Interviewer: What is the target, and where does the binder sit?

Designer: The target is ferrous iron transport protein A. A helical minibinder of 78 residues lies against its strands and adjoining loops, where hydrophobic side chains mix with prolines and positive charges. All structures and binding effects described here are computed, not measured.

Interviewer: Here is the target sequence: MPSSPVELLRSLAPGTRVVVRRRIEGGFADTLGDLVAHDGATVTIRTRRGNAVVLLEDVVAAKPVPPPPPRRAARRPEG

And here is the starting binder: HIEYTYKELESKLEEIVEDEELLERFADFIEEQLGEESGENFYAIFEDGGAASYQFLELWLKDERFRKVLNDFLNEIQ

Modelled complex:
């Protein structure tokens, strides 16, 4: 059975947290976030920095990831 | 100060990702050295320990900056 990362991403429900590795100029980049939507050629992942639109043809690896552990309360610099 | 070979770094990284305490400590070190996003990505990818995670491990090791960070971490805990 083929276990391509594109097929994996299409099988995941919207809202699933994922990490996607994609080919970029000079190497690879990981995109971590929540799966928002996909169409026939792209997947949209909501990241901390905003929505990232990833070309499925550039995807070389993908998997769901667990929800993030609770971080300790953020340091609060005094203003 | 120890300069580990690539093969040694790979072996040590595999040990780190299988040890919950070391994984967390290394992810914090990555945040410090490479930024919050990098540390979060590393932790999220490796905390479940699944076979698919090893694809991501190799790509991290191909990154020269990551290898330096890993080498520095190993010297800090050693």

How do they meet?

Designer: Binder F56, on helix 4, rests against target V19, R21, D30, A61, A62 and K63. On helix 3, binder I45 touches target V19 and makes a backbone hydrogen bond to target K63. Around them, acidic binder residues pair with target R48, K63 and R71.

Interviewer: The first trial changes the binder by E31I, N41E and S53E. What happens?

Designer: Predicted binding is reduced. Originally, binder E31 forms a salt bridge with target R71, N41 touches target L32, and S53 hydrogen-bonds to target K63. The variant cannot be placed reliably, so its contacts are unknown, but removing a charge pair and putting an acid beside leucine may both cost something.

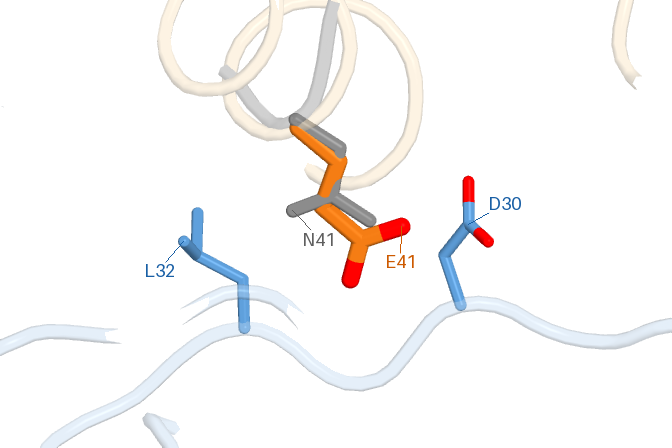
N41E overlaid on the earlier pose near target D30 and L32, with the old side chain gray, the new one orange and target residues blue. In every panel, a dashed line is a polar contact in that particular model; the text counts only contacts that most of the models share.

Interviewer: What about E36Y with F56V?

Designer: Computed binding goes down. Binder E36 only grazes target R48, whereas F56 covers a broad patch of the strands. No dependable pose emerges, though valine is plausibly too short to replace the ring.

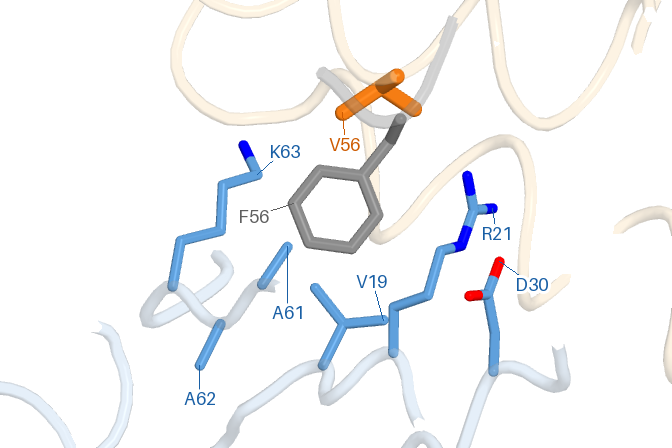
F56V overlaid on the earlier pose, with target V19, R21, D30 and A61 to K63.

Interviewer: And E40Y, N41H and E47R?

Designer: These reduce predicted binding. They remove binder E40's salt bridge to target R48 and alter the residues touching target L32 and P66. With the new placement uncertain, no single change can be blamed.

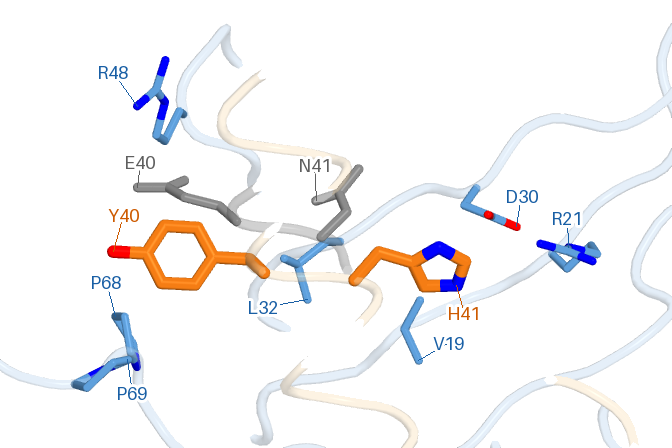
E40Y and N41H, with target residues including D30, L32 and R48.

Interviewer: How do E37Y, A44K and A52F fare?

Designer: Computed binding falls. Binder E37 starts out just reaching target R49, A52 lies against target K63, and A44 brushes target R17, L32, V65 and P66. Larger side chains might crowd these places, but there is no trustworthy pose to confirm it.

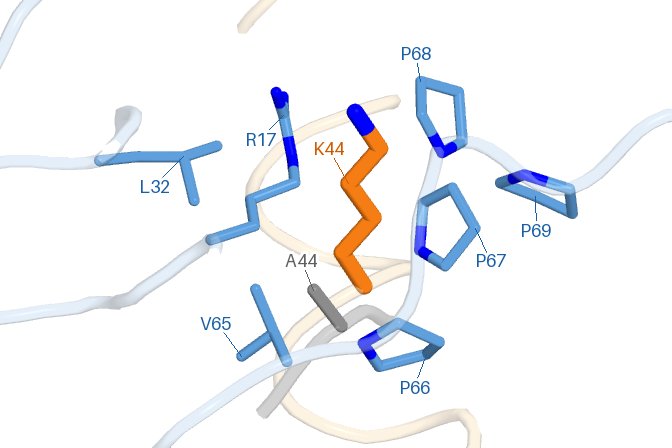
A44K near target R17, L32 and V65 to P69.

Interviewer: What comes of E40D, A44E and L59F?

Designer: Predicted binding is lower. Aspartate shortens the acid reaching target R48, glutamate brings charge near target L32 and V65, and phenylalanine enlarges a leucine resting on target R21 and F28. Any could matter, as the new arrangement is unresolved.

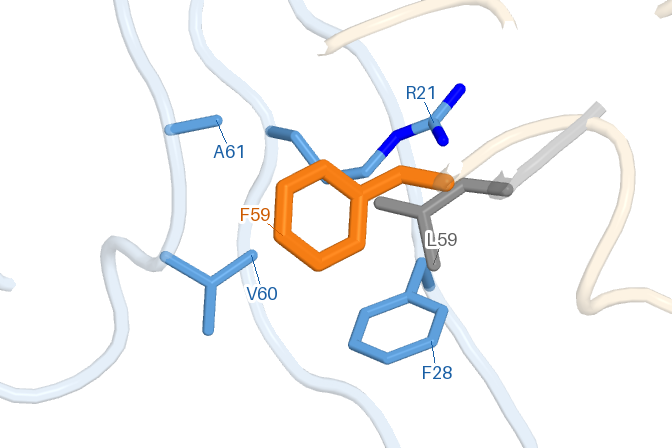
L59F near target R21, F28, V60 and A61.

Interviewer: And A44D with W60R?

Designer: The pair lowers computed binding. Binder W60 has no consistent target contact to lose, and the variant has no reliable pose. Aspartate may be poorly suited to the largely nonpolar surroundings of binder position 44.

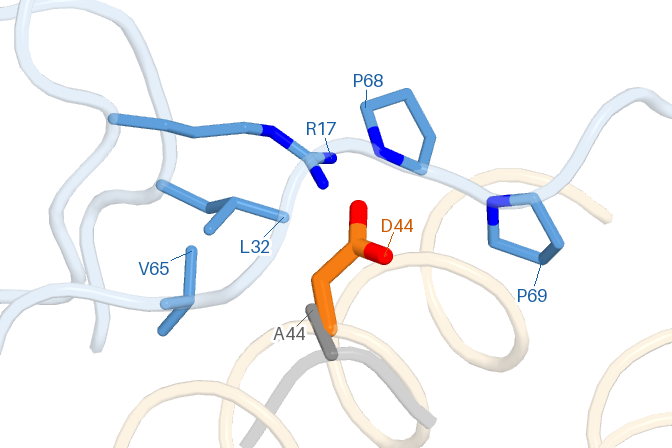
A44D overlaid on the earlier pose, with target R17, L32, V65, P68 and P69.

Interviewer: What if N41F accompanies F56V?

Designer: Predicted binding is again reduced, and the placement is uncertain. A new ring at the position facing target L32 apparently cannot make up for losing the one over target V19, and it may be unfavorable itself.

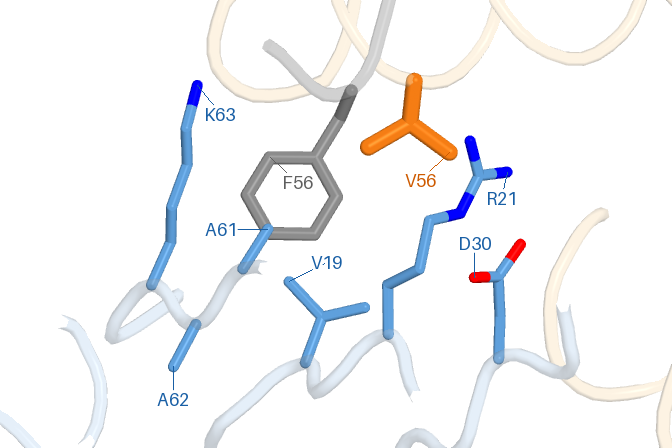
F56V among target V19, R21, D30 and A61 to K63.

Interviewer: How about N41F, D48Y and W60L?

Designer: Computed binding drops. Binder D48, in a loop, pairs with target K63, and neutral tyrosine cannot keep that salt bridge. This is only a candidate cause, given the accompanying changes and an unsettled pose.

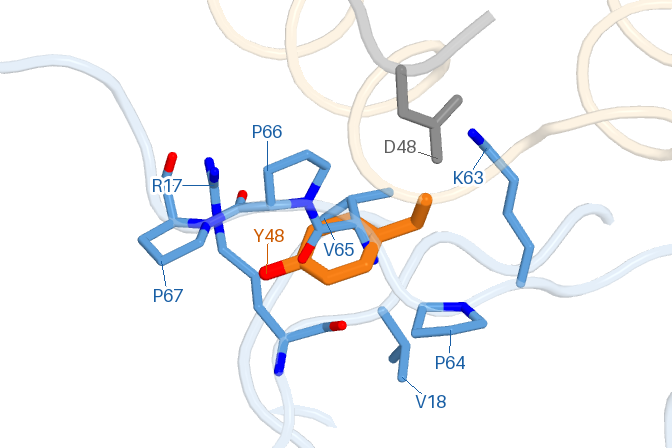
D48Y overlaid on the earlier pose, with target R17, V18 and K63 to P67.

Interviewer: What do S38A and E47K do?

Designer: Predicted binding is essentially unchanged, so neither is kept. Binder position 38 makes no lasting contact either way, and K47 touches target P66 as glutamate did, suggesting that this contact tolerates either charge. Binder S53 loses its hydrogen bond to target K63 without evident net cost.

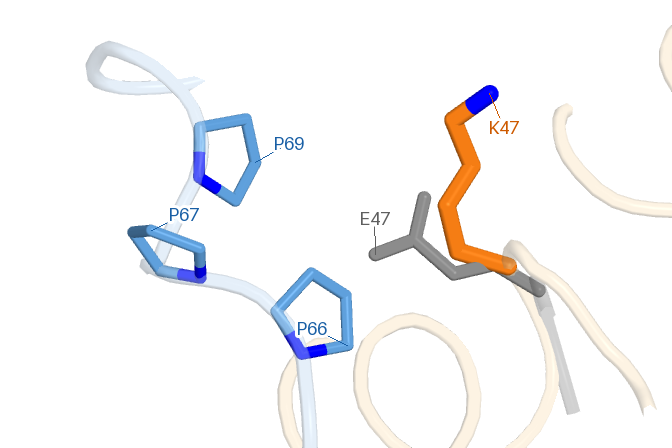
E47K beside target P66, P67 and P69.

Interviewer: And Q33E with A52E?

Designer: Computed binding stays about level. Binder position 33 has no regular partner before or after. Binder E52 only skims target K63, where alanine sat against it, so placing an acid near a lysine does not guarantee a salt bridge.

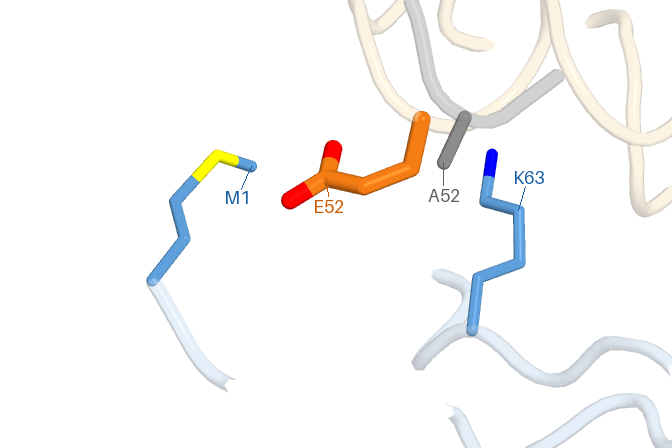
A52E with target M1 and K63.

Interviewer: What follows from E47Y, F56L and L59F?

Designer: A reduction in predicted binding. The original residues touch target P66, the patch around target V19, and target R21 and F28, respectively. The new contacts cannot be assigned, but leucine, though hydrophobic, may lack the broad face needed at binder position 56.

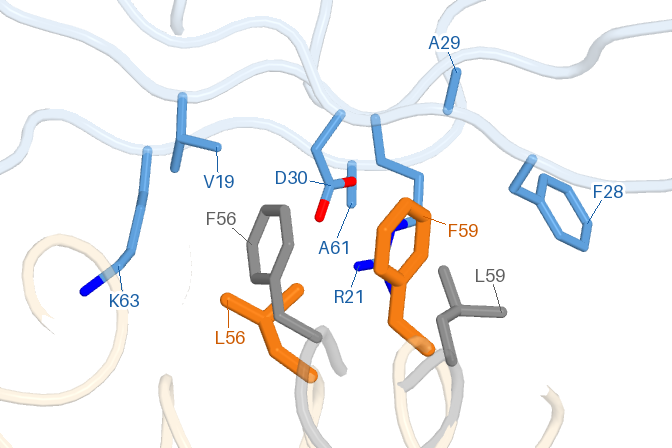
F56L and L59F overlaid on the earlier pose, with target residues including V19, R21, F28 and K63.

Interviewer: How do I45M and E47M compare?

Designer: They leave predicted binding about the same. Binder M45 keeps the contact with target V19 and the backbone hydrogen bond to target K63, and also reaches target D30. Binder M47 still meets target P66. Flexible methionine seems an adequate substitute, but neither change is carried forward.

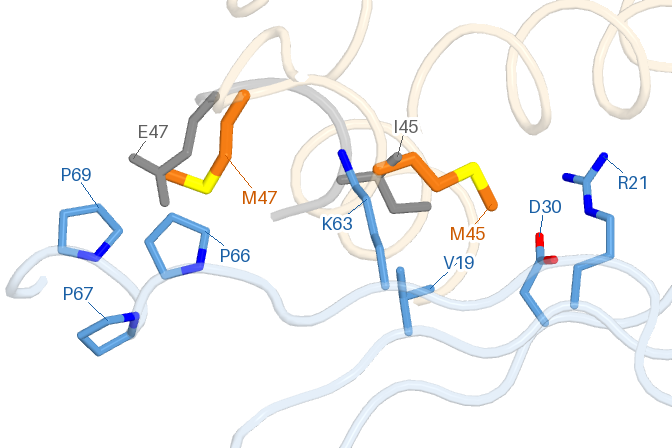
I45M and E47M, with target residues including V19, D30, K63 and P66.

Interviewer: And E37H with A44S?

Designer: Computed binding goes down. Both original residues touch the target only lightly, and the variant has no clear pose, so contacts explain little. Losing an acid near target R49 or adding a hydroxyl near target V65 might contribute.

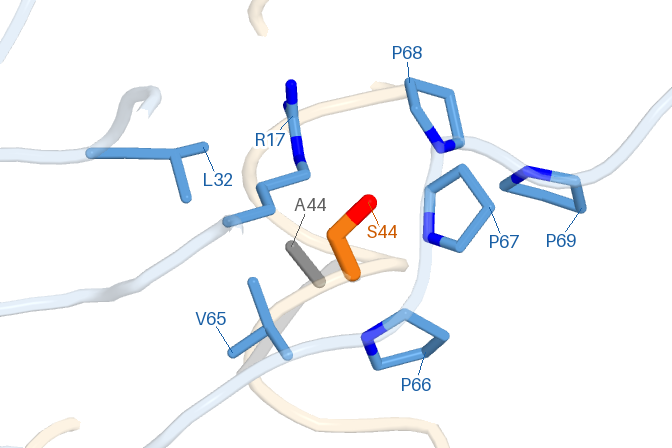
A44S near target R17, L32 and V65 to P69.

Interviewer: What about E31R, Y43M and F56D?

Designer: Predicted binding is reduced, leaving the start as the best design so far. The changes reverse a charge paired with target R71, remove a ring from target P69, and put an acid where phenylalanine met target V19 and D30. Each could hurt, though the variant's position is undetermined.

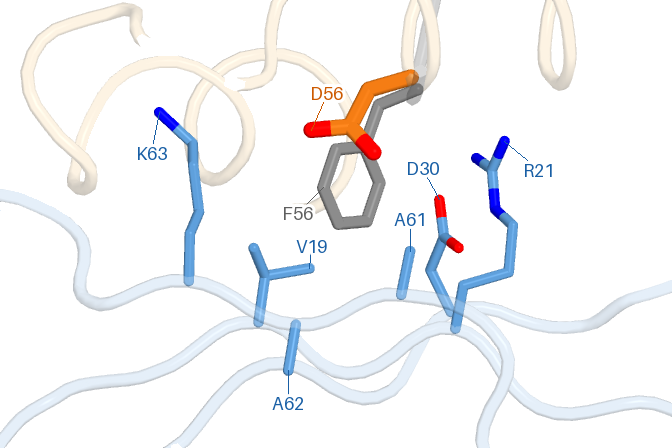
F56D overlaid on the earlier pose, with target V19, R21, D30 and A61 to K63.

Interviewer: What happens with N41I and E47R?

Designer: Predicted binding is improved, making this the best design so far. Binder I41 touches target D30 as well as L32. Binder R47 keeps target P66, adds P69 and hydrogen-bonds to the backbone of target P67. Binder G49 gains a backbone hydrogen bond to target K63, while binder S53 loses its bond there.

Isoleucine plausibly suits the neighboring leucine better than asparagine does, and arginine can lie along prolines while donating a hydrogen bond. Neither is isolated, however, and E47R also appeared in an unfavorable combination.

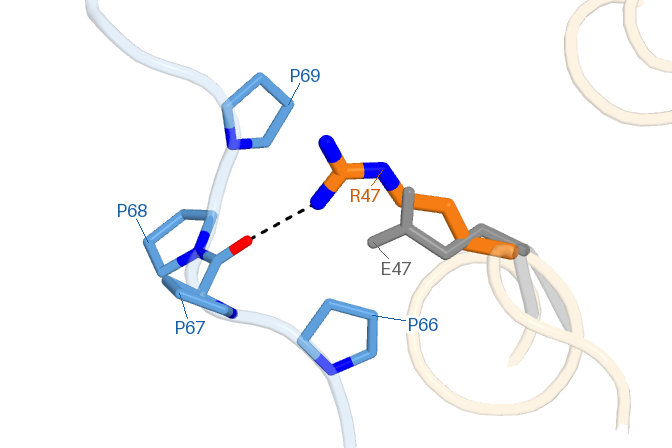
E47R beside target P66 to P69.

Interviewer: On that design, what do E10K, Q55R and W60Y do?

Designer: Computed binding goes up greatly, and all three join the best design so far. Binder position 10 still has no stable target contact. Binder R55 now brushes target V60 and A61, while Y60 grazes target R21 and D30 as tryptophan did. Elsewhere, binder E31 gains a salt bridge to target R75, and binder R47 leaves target P69. These modest differences do not readily explain so large a gain.

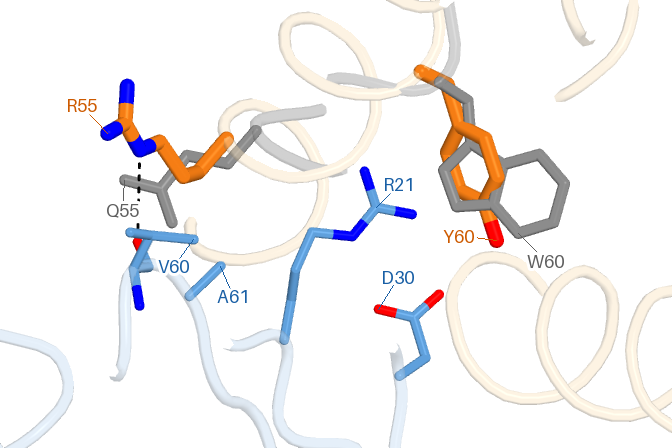
W60Y and Q55R with target R21, D30, V60 and A61.

Interviewer: From there, how do I41L and R55K fare?

Designer: Predicted binding falls sharply, so both are discarded. In the best design so far, binder I41 reaches target V19, D30 and L32; leucine loses V19. Binder K55 makes the same faint contacts as arginine. Also gone are binder E31's salt bridge to target R75 and G49's backbone hydrogen bond to target K63. Isoleucine's branching near the backbone may seat the helix better, although the lysine could share responsibility.

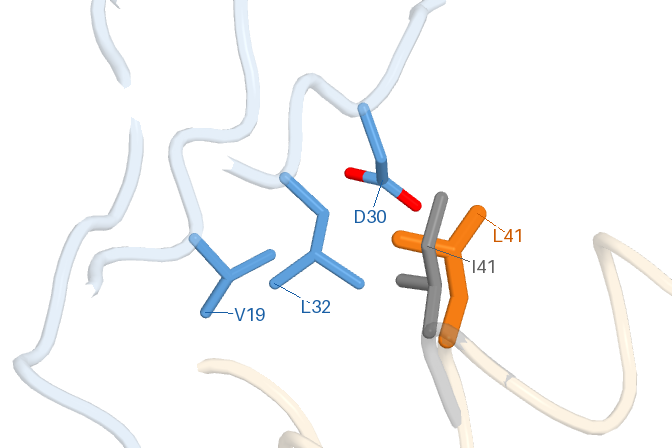
I41L with target V19, D30 and L32.

Interviewer: And A44L with L59N?

Designer: Computed binding is reduced. Binder L44 adds target L32 to alanine's contact with V65. Binder N59 retains leucine's contact with target R21, hydrogen-bonds to it, and reaches target F28 and V60. Binder R47 regains target P69, and Y60 settles against target R21 and hydrogen-bonds to target D30.

But binder D28 loses its salt bridge to target R72, and Y43 loses target P69 and R72. The local gains may come at the expense of holding the target's loop, and the changes are not kept.

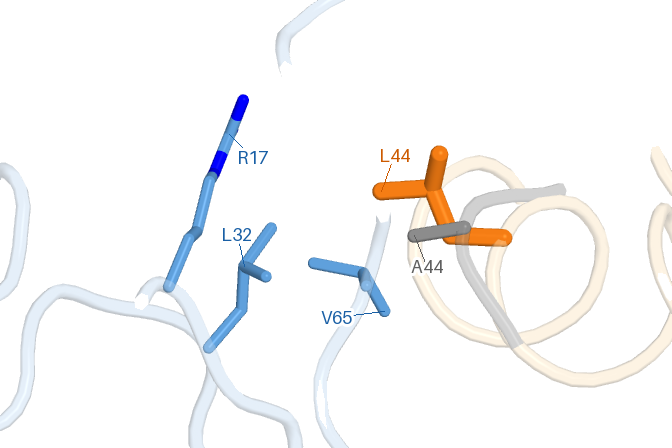
A44L with target R17, L32 and V65.

Interviewer: What about E36Q, Y43V and L59D?

Designer: Predicted binding goes down. Binder E36's salt bridge to target R76 gives way to glancing contacts, and V43 meets target P69 and R72 with a smaller side chain than tyrosine. Binder D59 forms a salt bridge with target R21 and touches F28. Binder E24 and D28 gain bridges to target R72 and R71, and R47 regains target P69, while binder E40 loses target L32. The new charge pairs apparently do not compensate for what is given up.

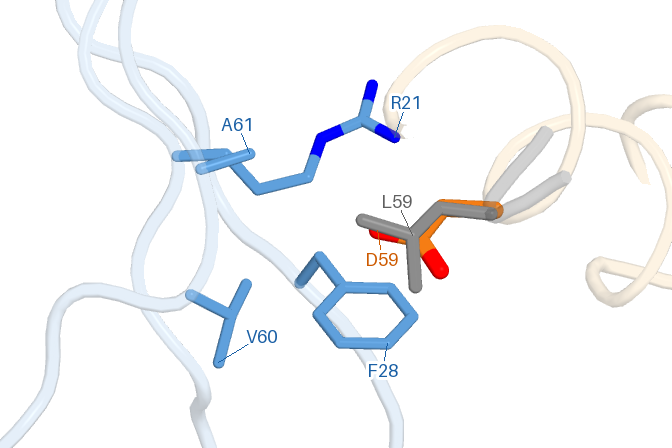
L59D with target R21, F28, V60 and A61.

Interviewer: Which design is best overall?

Designer: The one carrying E10K, N41I, E47R, Q55R and W60Y, with a confidently modelled interface and far better predicted binding than the start. Its sequence is: HIEYTYKELKSKLEEIVEDEELLERFADFIEEQLGEESGEIFYAIFRDGGAASYRFLELYLKDERFRKVLNDFLNEIQ

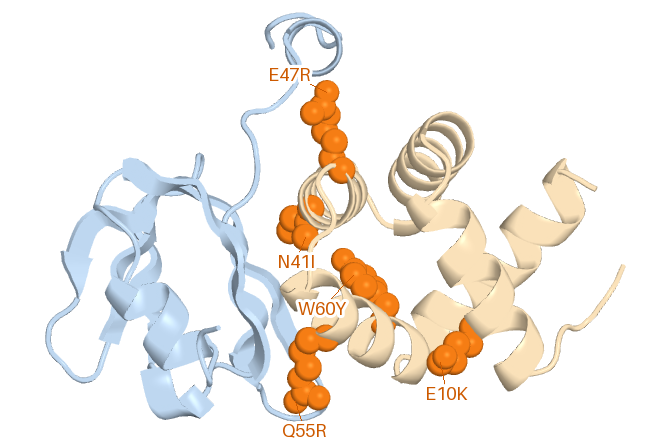
The whole final complex, with the target pale blue, the binder pale orange and side chains differing from the start as orange spheres.

Interviewer: What does this target want from a binder?

Designer: The predictions favor a hydrophobic center on the strands: aromatic F56 over target V19, R21 and A61 to K63, isoleucine at binder position 41 against target V19 and L32, and isoleucine or methionine at 45. Target K63 is held by backbone hydrogen bonds from binder I45 and G49 and a salt bridge from binder D48.

Around that center they favor acids, with binder D28, E31, E36, E37 and E40 meeting target R72, R75, R76, R49 and R48, respectively. Binder Y43, a small A44 and a long side chain at 47 follow the proline-rich loop, while binder L59 rests on target R21. Binder K10, R55 and Y60 are supported only as a group.

They argue against shrinking binder F56, replacing A44 or L59, or removing the paired acids, although every such change came with others. Even conservative swaps, or changes that add contacts, can leave predicted binding lower.